Scientist: The target is a GCN5-related N-acetyltransferase from Hyphomicrobiales.

Target sequence: MKPLVEPFGDDTITLRLVEERDLETILNWRNRDESRVWFKTPDRLTFDSHRRWHERYLTSNDDFFFLIEAEGMPVGQCAIYNIERVAGSAEIGRFLAAPGKSGHGYITRSCEALVRFGIGTLNLSYLYLEVMSQNDRAIGIYKRCGFVEESRSDGLIRMGLRRDRL

Starting minibinder: SIRSIKEKLFFLALHLEDLAKAMAKYADMIATGKGEGSLKEKKEKYRKLEAQYKKTMKEYNEWMKMLEKAEAQ

Predicted starting complex, target first:
Amino acid sequence: MKPLVEPFGDDTITLRLVEERDLETILNWRNRDESRVWFKTPDRLTFDSHRRWHERYLTSNDDFFFLIEAEGMPVGQCAIYNIERVAGSAEIGRFLAAPGKSGHGYITRSCEALVRFGIGTLNLSYLYLEVMSQNDRAIGIYKRCGFVEESRSDGLIRMGLRRDRL
Amino acid sequence: SIRSIKEKLFFLALHLEDLAKAMAKYADMIATGKGEGSLKEKKEKYRKLEAQYKKTMKEYNEWMKMLEKAEAQ
Repeated sequence: MKPLVEPFGDDTITLRLVEERDLETILNWRNRDESRVWFKTPDRLTFDSHRRWHERYLTSNDDFFFLIEAEGMPVGQCAIYNIERVAGSAEIGRFLAAPGKSGHGYITRSCEALVRFGIGTLNLSYLYLEVMSQNDRAIGIYKRCGFVEESRSDGLIRMGLRRDRL
Repeated sequence: SIRSIKEKLFFLALHLEDLAKAMAKYADMIATGKGEGSLKEKKEKYRKLEAQYKKTMKEYNEWMKMLEKAEAQ
């Protein structure tokens, strides 16, 4: 059973766990042409495949998917997953603004909140992500959140954030 | 808040569970001689896991004291 995570965020946004009622909305966001090109698997998802993902997601303690809200309205999504408690690491990603909501700082704020959640609540020491090398906007956001480039391969950049940097 | 403290404790408990499973795995590998690595390497990994477990258990106990204090109010 998916643990209950208390909503968290800052003075502008709140992250809450995605619920079944949100699935159609996030599927529609993910399937827009301008959104798909930034995912490793850019193909359109069917509702059935998305629902099956959600059923498996509900049984995991290592994958948390959030709806980002501002003023009570959905403005985007993000996630923390591949949580490895012994290693103290997790991947963050799946950032996507709702239509018309890019450029408002919501993704930056949610990345910052998600870092605090991973380091604080989840007691992790290393967070990482992959981003396409041509996605200058996302790279800029991650750098402002404290991520640094660690490697590049096949058009992808791996960036990391360590709790105790040297 | 009390809910935030309970949330932290839940995730620390998951952490302890994962550490205990890893320790049990390495203890079995040491006893049987199976798995990758020399005996020395396996013992070193076990020692590191044990240190993580003790540190995490100490943190869990600290948060438990915070919960007790919060619930006493």

All structures and binding effects here are computed predictions, not experimental measurements.

What does L14D do to the binder?

Colleague: This mutant is predicted to bind far more weakly than the start. L14, on the binder's first helix, rests against target N61 and R85, and with aspartate the binder has no reliable placement. Losing nonpolar surface and bringing a negative charge near target D62 may both hurt.

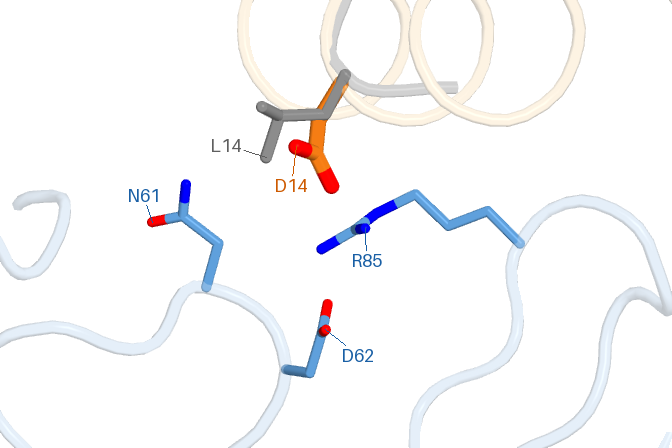
L14D overlaid on the earlier pose near target N61, D62 and R85, with the old side chain gray, the new one orange and target residues blue. Throughout, dashed lines are the polar contacts of just the one model drawn; only those that persist from model to model count as bonds in the text.

Scientist: What about F11L, on the same helix?

Colleague: Predicted binding is much weaker. Binder F11 sits against a largely hydrophobic patch formed by target V5, F64, T121 and L122. The mutant's position is uncertain, but leucine probably cannot cover that patch as a broad aromatic ring does.

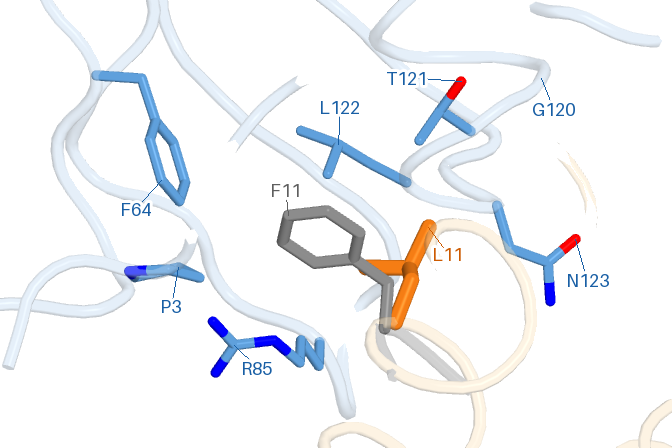
F11L overlaid on the earlier pose, with target residues including F64, T121 and L122.

Scientist: And D18Q, farther along that helix?

Colleague: It is also expected to bind far more weakly. Binder D18 lies against target R85 and forms a salt bridge with it. Glutamine gives no trustworthy complex, plausibly because it can hydrogen-bond but offers the arginine no opposite charge.

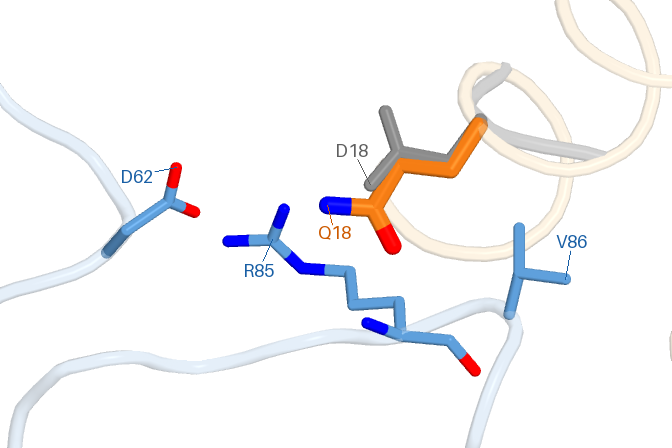
D18Q superimposed on the earlier pose beside target D62, R85 and V86.

Scientist: How do L14V and H15F fare together?

Colleague: The pair is predicted to bind much more weakly, with no clear docking position. In the start, binder L14 touches target N61 and R85, while binder H15 touches target R85 and N123 and hydrogen-bonds to the R85 backbone. Valine may be too short or phenylalanine too bulky, but their effects cannot be separated.

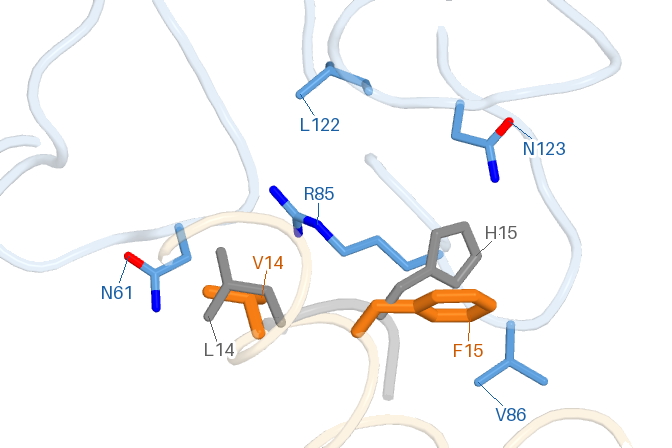
L14V and H15F with target N61, R85, V86, L122 and N123.

Scientist: What happens with D18F?

Colleague: Modelled binding is far weaker, and the binder's placement is unresolved. An aromatic ring can stack on arginine, but here that apparently does not replace the salt bridge to target R85.

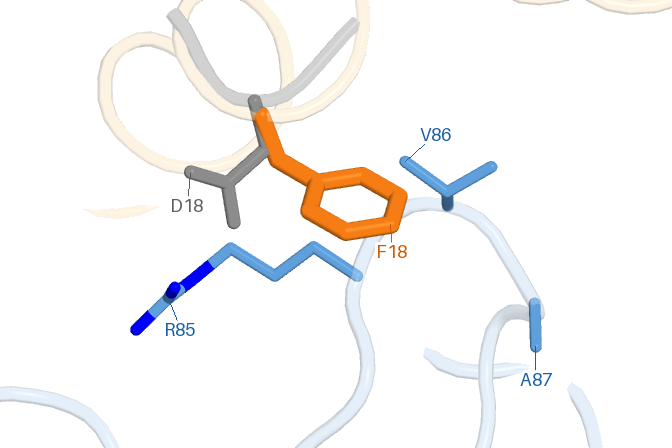
D18F laid onto the earlier pose near target R85, V86 and A87.

Scientist: What does H15L give?

Colleague: This mutant is predicted to bind far more tightly and becomes the best design so far. Leucine stays against target R85, giving up histidine's backbone hydrogen bond and its contact with target N123. Elsewhere, binder E7 gains a hydrogen bond to the target E6 backbone, and binder D18 keeps its salt bridge but loses close packing with R85. The contacts do not readily explain so large a gain, though the histidine ring may simply fit this spot poorly.

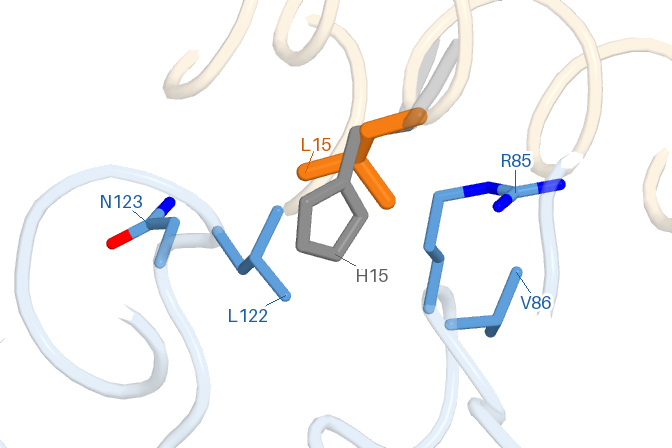
H15L beside target R85, V86, L122 and N123.

Scientist: With H15L carried forward, what about L14R plus L49P?

Colleague: They are predicted to weaken binding greatly, leaving no dependable arrangement. Arginine puts a positive charge where binder L14 meets target N61 and the positive R85. Binder L49, on the second helix, only grazes target V86, but proline could disrupt that helix. Either change might be responsible.

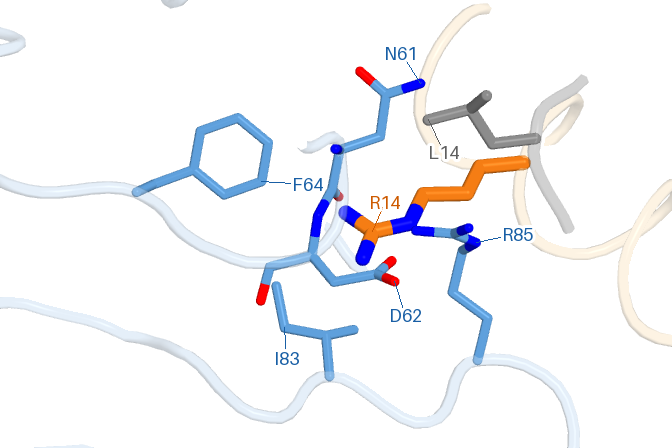
L14R overlaid on the earlier pose among target N61, D62, F64, I83 and R85.

Scientist: And D18A?

Colleague: It is computed to bind far more weakly. Alanine cannot make the salt bridge to target R85, and no convincing complex emerges. Polar, aromatic and small replacements all fare badly, which suggests that the negative charge is what matters.

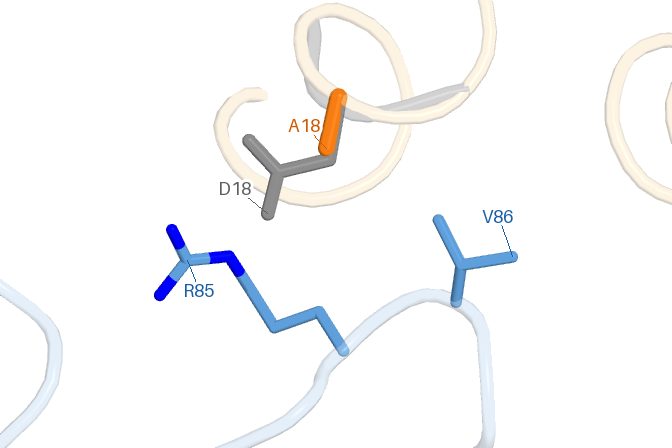
D18A superimposed on the earlier pose next to target R85 and V86.

Scientist: What comes of F10V with L19I, both on the first helix?

Colleague: The mutant is predicted to bind more tightly, so both changes stay. Valine keeps the contact that phenylalanine makes with target P3, suggesting that a small nonpolar group is enough there. Binder L19 rests on target V86, whereas isoleucine hardly reaches it. These contacts leave the gain unexplained, and neither change can be credited alone.

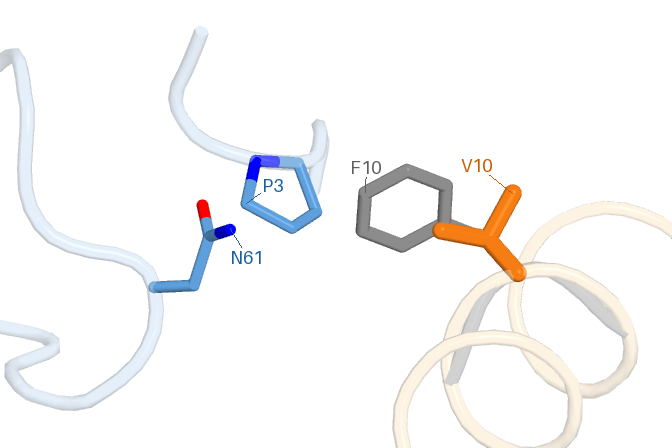
F10V with target P3 and N61.

Scientist: How about S4L, near the beginning of that helix?

Colleague: Tighter binding is predicted, making this the best design so far. The serine it replaces only brushes target E6, while leucine settles against it, perhaps using the nonpolar stem of the glutamate. Binder K8 also gains a hydrogen bond to target N123, and binder D18 again lies closely against target R85, so the benefit may not be wholly local.

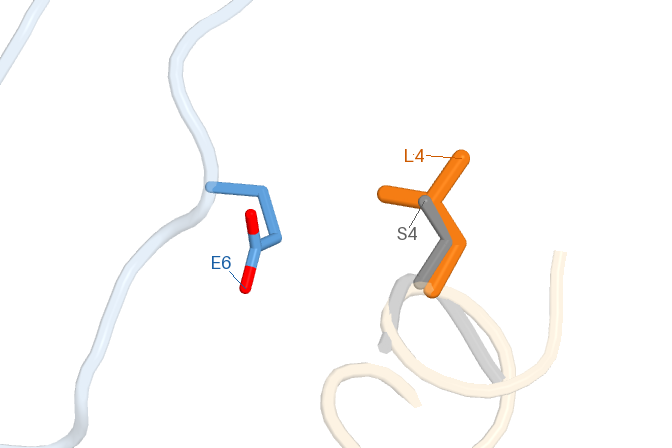
S4L next to target E6.

Scientist: Keeping S4L, what does L49D do?

Colleague: It is expected to bind much more weakly, and its docking is uncertain. Binder L49 makes only glancing contact with target V86, so the interface contacts offer little explanation. Leucine may support the binder's own fold, which a charged residue with low helix propensity could unsettle.

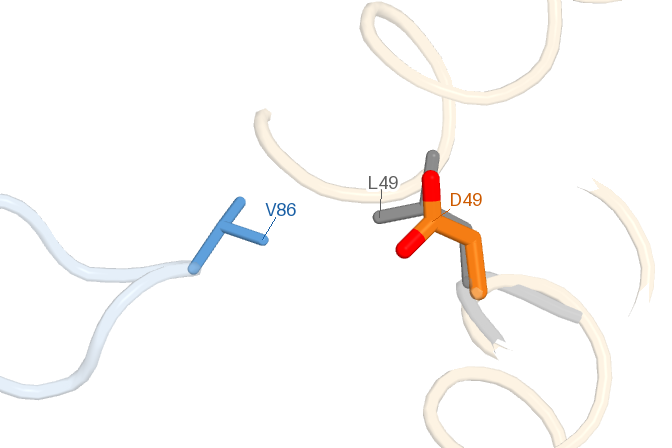
L49D near target V86.

Scientist: What about R3D and L4E in the binder?

Colleague: Together they are predicted to bind far more weakly, without a well-defined complex. Binder R3 and L4 both lie against target E6, and R3 forms a salt bridge with it. Acidic replacements would remove that pairing and probably repel E6, though each one's share is unknown.

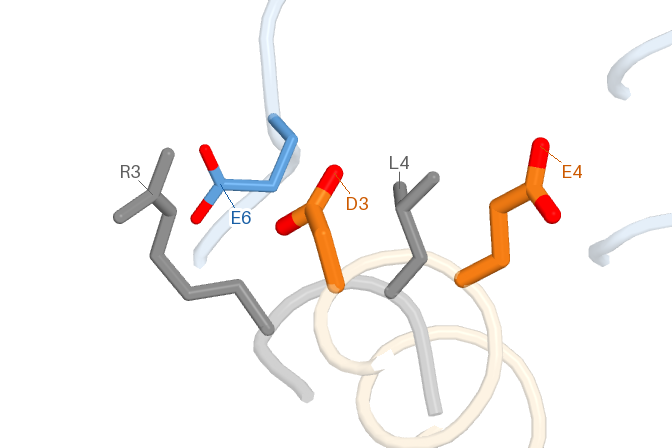
R3D and L4E laid onto the earlier pose beside target E6.

Scientist: How does E7F compare?

Colleague: The prediction is that it binds more weakly. Binder E7, on the first helix, touches target V5 and T121 and hydrogen-bonds to the E6 backbone. Phenylalanine loses that bond while extending its reach to target P3, F64 and L122. Elsewhere, binder S1 gains a hydrogen bond to target E6, and binder F11 and L15 pick up target R85 and V86, respectively. However, binder R3 and L4 lose their packing against E6, and binder K8 loses its bond to the target G120 backbone. The ring may shift the helix at a cost that the added contacts do not repay.

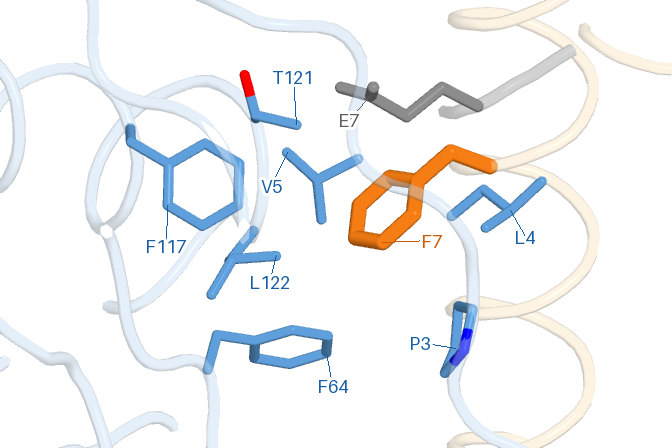
E7F among target residues including P3, V5, F64, T121 and L122.

Scientist: What happens when L14F is combined with D18A?

Colleague: That mutant is modelled to bind far more weakly and cannot be placed reliably. Phenylalanine puts a larger group where leucine meets target N61 and R85. Alanine removes a negative charge close to target D62, but also the salt bridge to R85. Since D18A alone is very damaging in an earlier design, this says little about L14F itself.

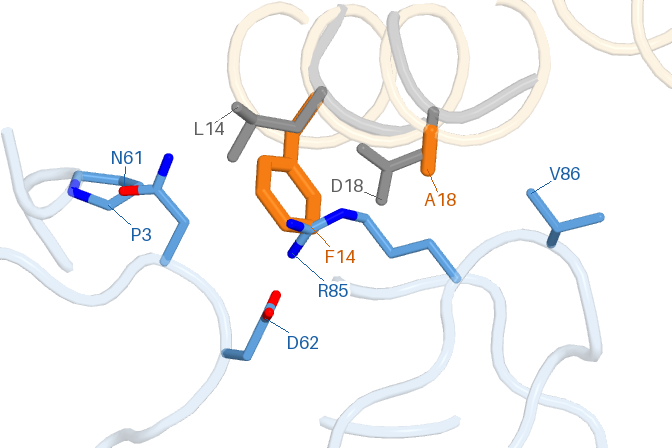
L14F and D18A overlaid on the earlier pose with target P3, N61, D62, R85 and V86.

Scientist: And E7Q?

Colleague: Predicted binding is about the same, so E7 stays. Glutamine retains the bond to the target E6 backbone and the contact with T121, but not that with V5, and binder F11 loses touch with target F117. Taken with E7F, this suggests that size and hydrogen bonding matter more here than charge.

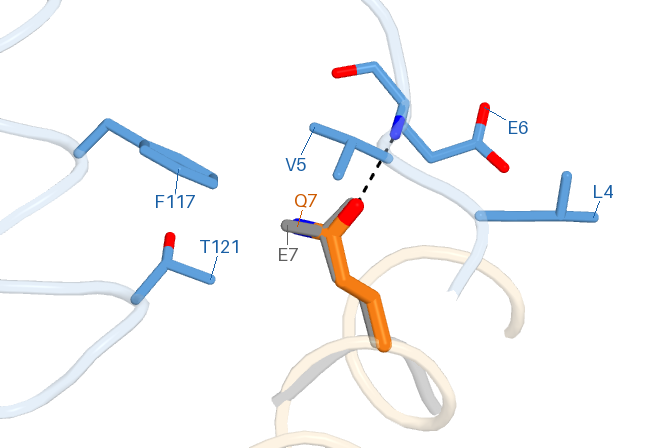
E7Q beside target L4, V5, E6, F117 and T121.

Scientist: How does F11L fare alongside E59H?

Colleague: The combination is predicted to bind much more weakly, with no settled position on the target. In the best design so far, binder F11 touches target P3, V5, F64, F117, T121 and L122, while binder E59, on the second helix, hydrogen-bonds to target N123. Losing the ring could be enough to explain the result, given F11L alone, so the effect of E59H remains unknown.

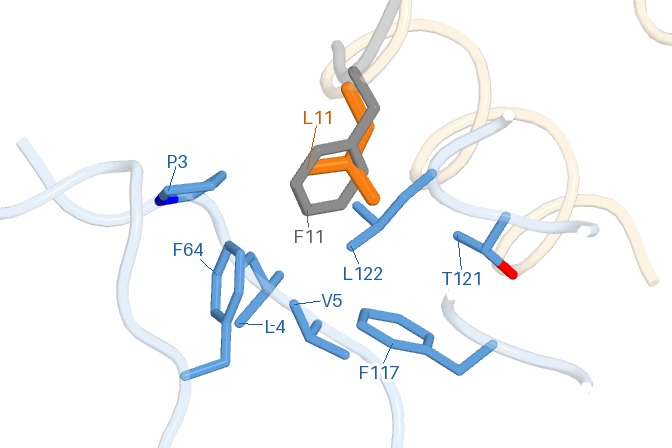
F11L among target residues including V5, F64, F117 and L122.

Scientist: What does L15T do?

Colleague: It is expected to bind about as tightly, and leucine is kept. Threonine still rests against target R85, although binder K8 loses its hydrogen bonds to target N123 and the T121 backbone, and binder F11 no longer reaches target F117. Because a small polar residue serves about as well, the gain from H15L may owe more to removing histidine than to adding hydrophobic surface.

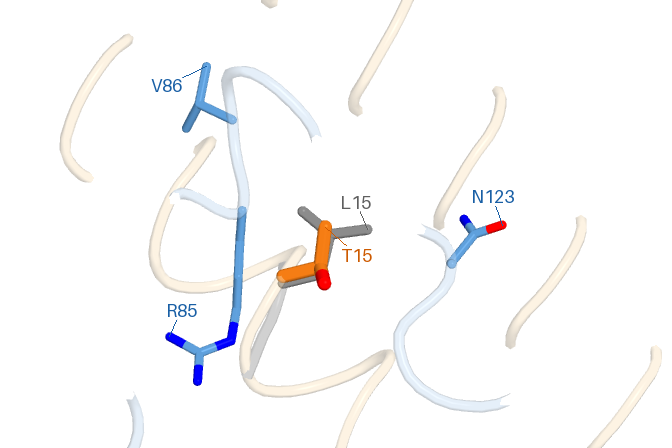
L15T next to target R85, V86 and N123.

Scientist: What about R3A with F11V?

Colleague: Computed binding is far weaker, and the arrangement of the complex is unclear. Alanine cannot form the salt bridge to target E6, and valine offers even less surface than leucine to the patch around target F64. Both losses could contribute, and this mutant does not separate them.

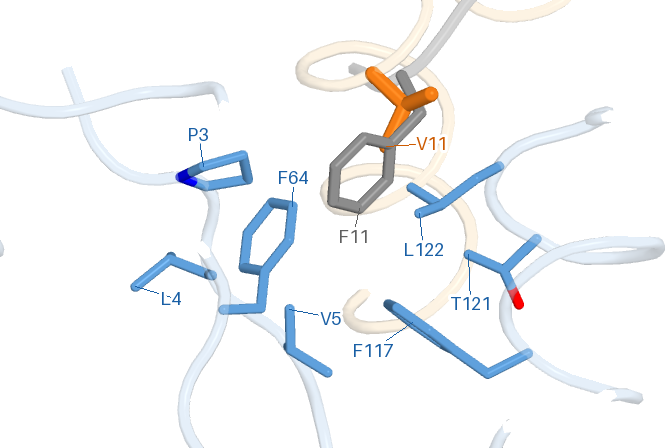
F11V with target residues including P3, V5, F64 and L122.

Scientist: And K8E, on the first helix?

Colleague: It is predicted to bind far more weakly, with no dependable docking. Binder K8 lies against target T121 and hydrogen-bonds to target N123 and the backbones of G120 and T121, at the end of a target helix. Backbone carbonyls at such a helix end suit a positive hydrogen-bond donor, so glutamate probably loses those bonds and is repelled.

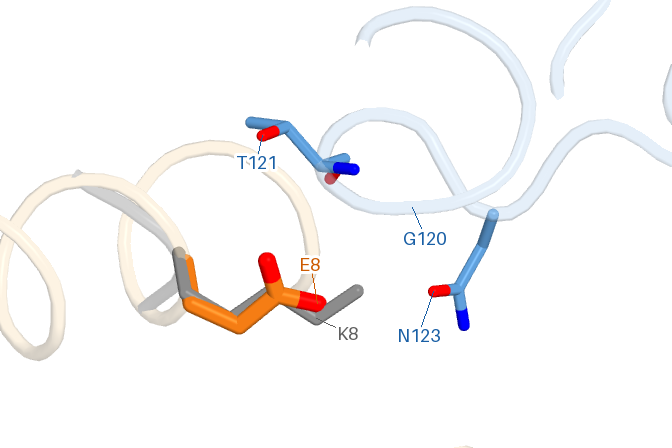
K8E superimposed on the earlier pose near target G120, T121 and N123.

Scientist: Which design is best overall?

Colleague: It carries S4L, F10V, H15L and L19I. It is predicted to bind far more tightly than the start, and its interface is modelled with confidence.

Final sequence: SIRLIKEKLVFLALLLEDIAKAMAKYADMIATGKGEGSLKEKKEKYRKLEAQYKKTMKEYNEWMKMLEKAEAQ

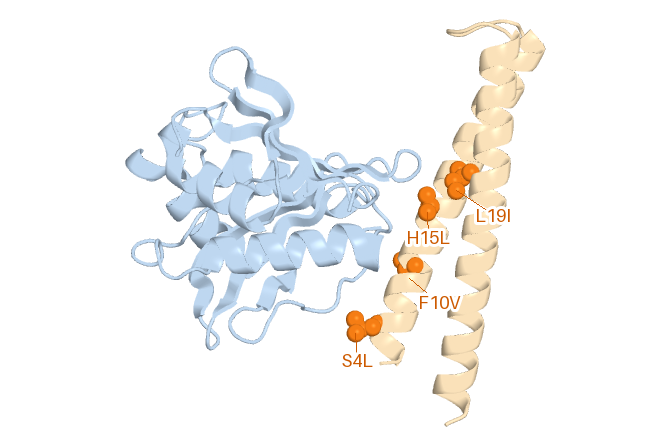
The whole final complex, with the target pale blue, the binder pale orange and the side chains that differ from the start as orange spheres.

Scientist: What does this target want from a binder?

Colleague: The predictions favor a helix with a nonpolar centre flanked by matching charges. At the centre, binder F11 provides a broad ring for the patch around target V5, F64 and L122, and binder L14 meets target N61 and R85. On either side, binder K8 donates hydrogen bonds around target G120 and T121, and binder D18 pairs with target R85. Binder R3 pairs with target E6, though its contribution is never isolated.

They also favor leucine over serine at binder position 4, glutamate or glutamine at 7, and leucine or threonine at 15. Valine at 10 and isoleucine at 19 are supported only as a pair. On the second helix, binder Q52 and E59 add hydrogen bonds to the target V86 backbone and N123, respectively.

The predictions argue against shrinking binder F11, neutralizing D18, putting an acidic residue at 8, 14 or 49, or making 3 and 4 both acidic. They also disfavor histidine at 15 and phenylalanine at 7, even though each touches more target residues than the preferred side chain.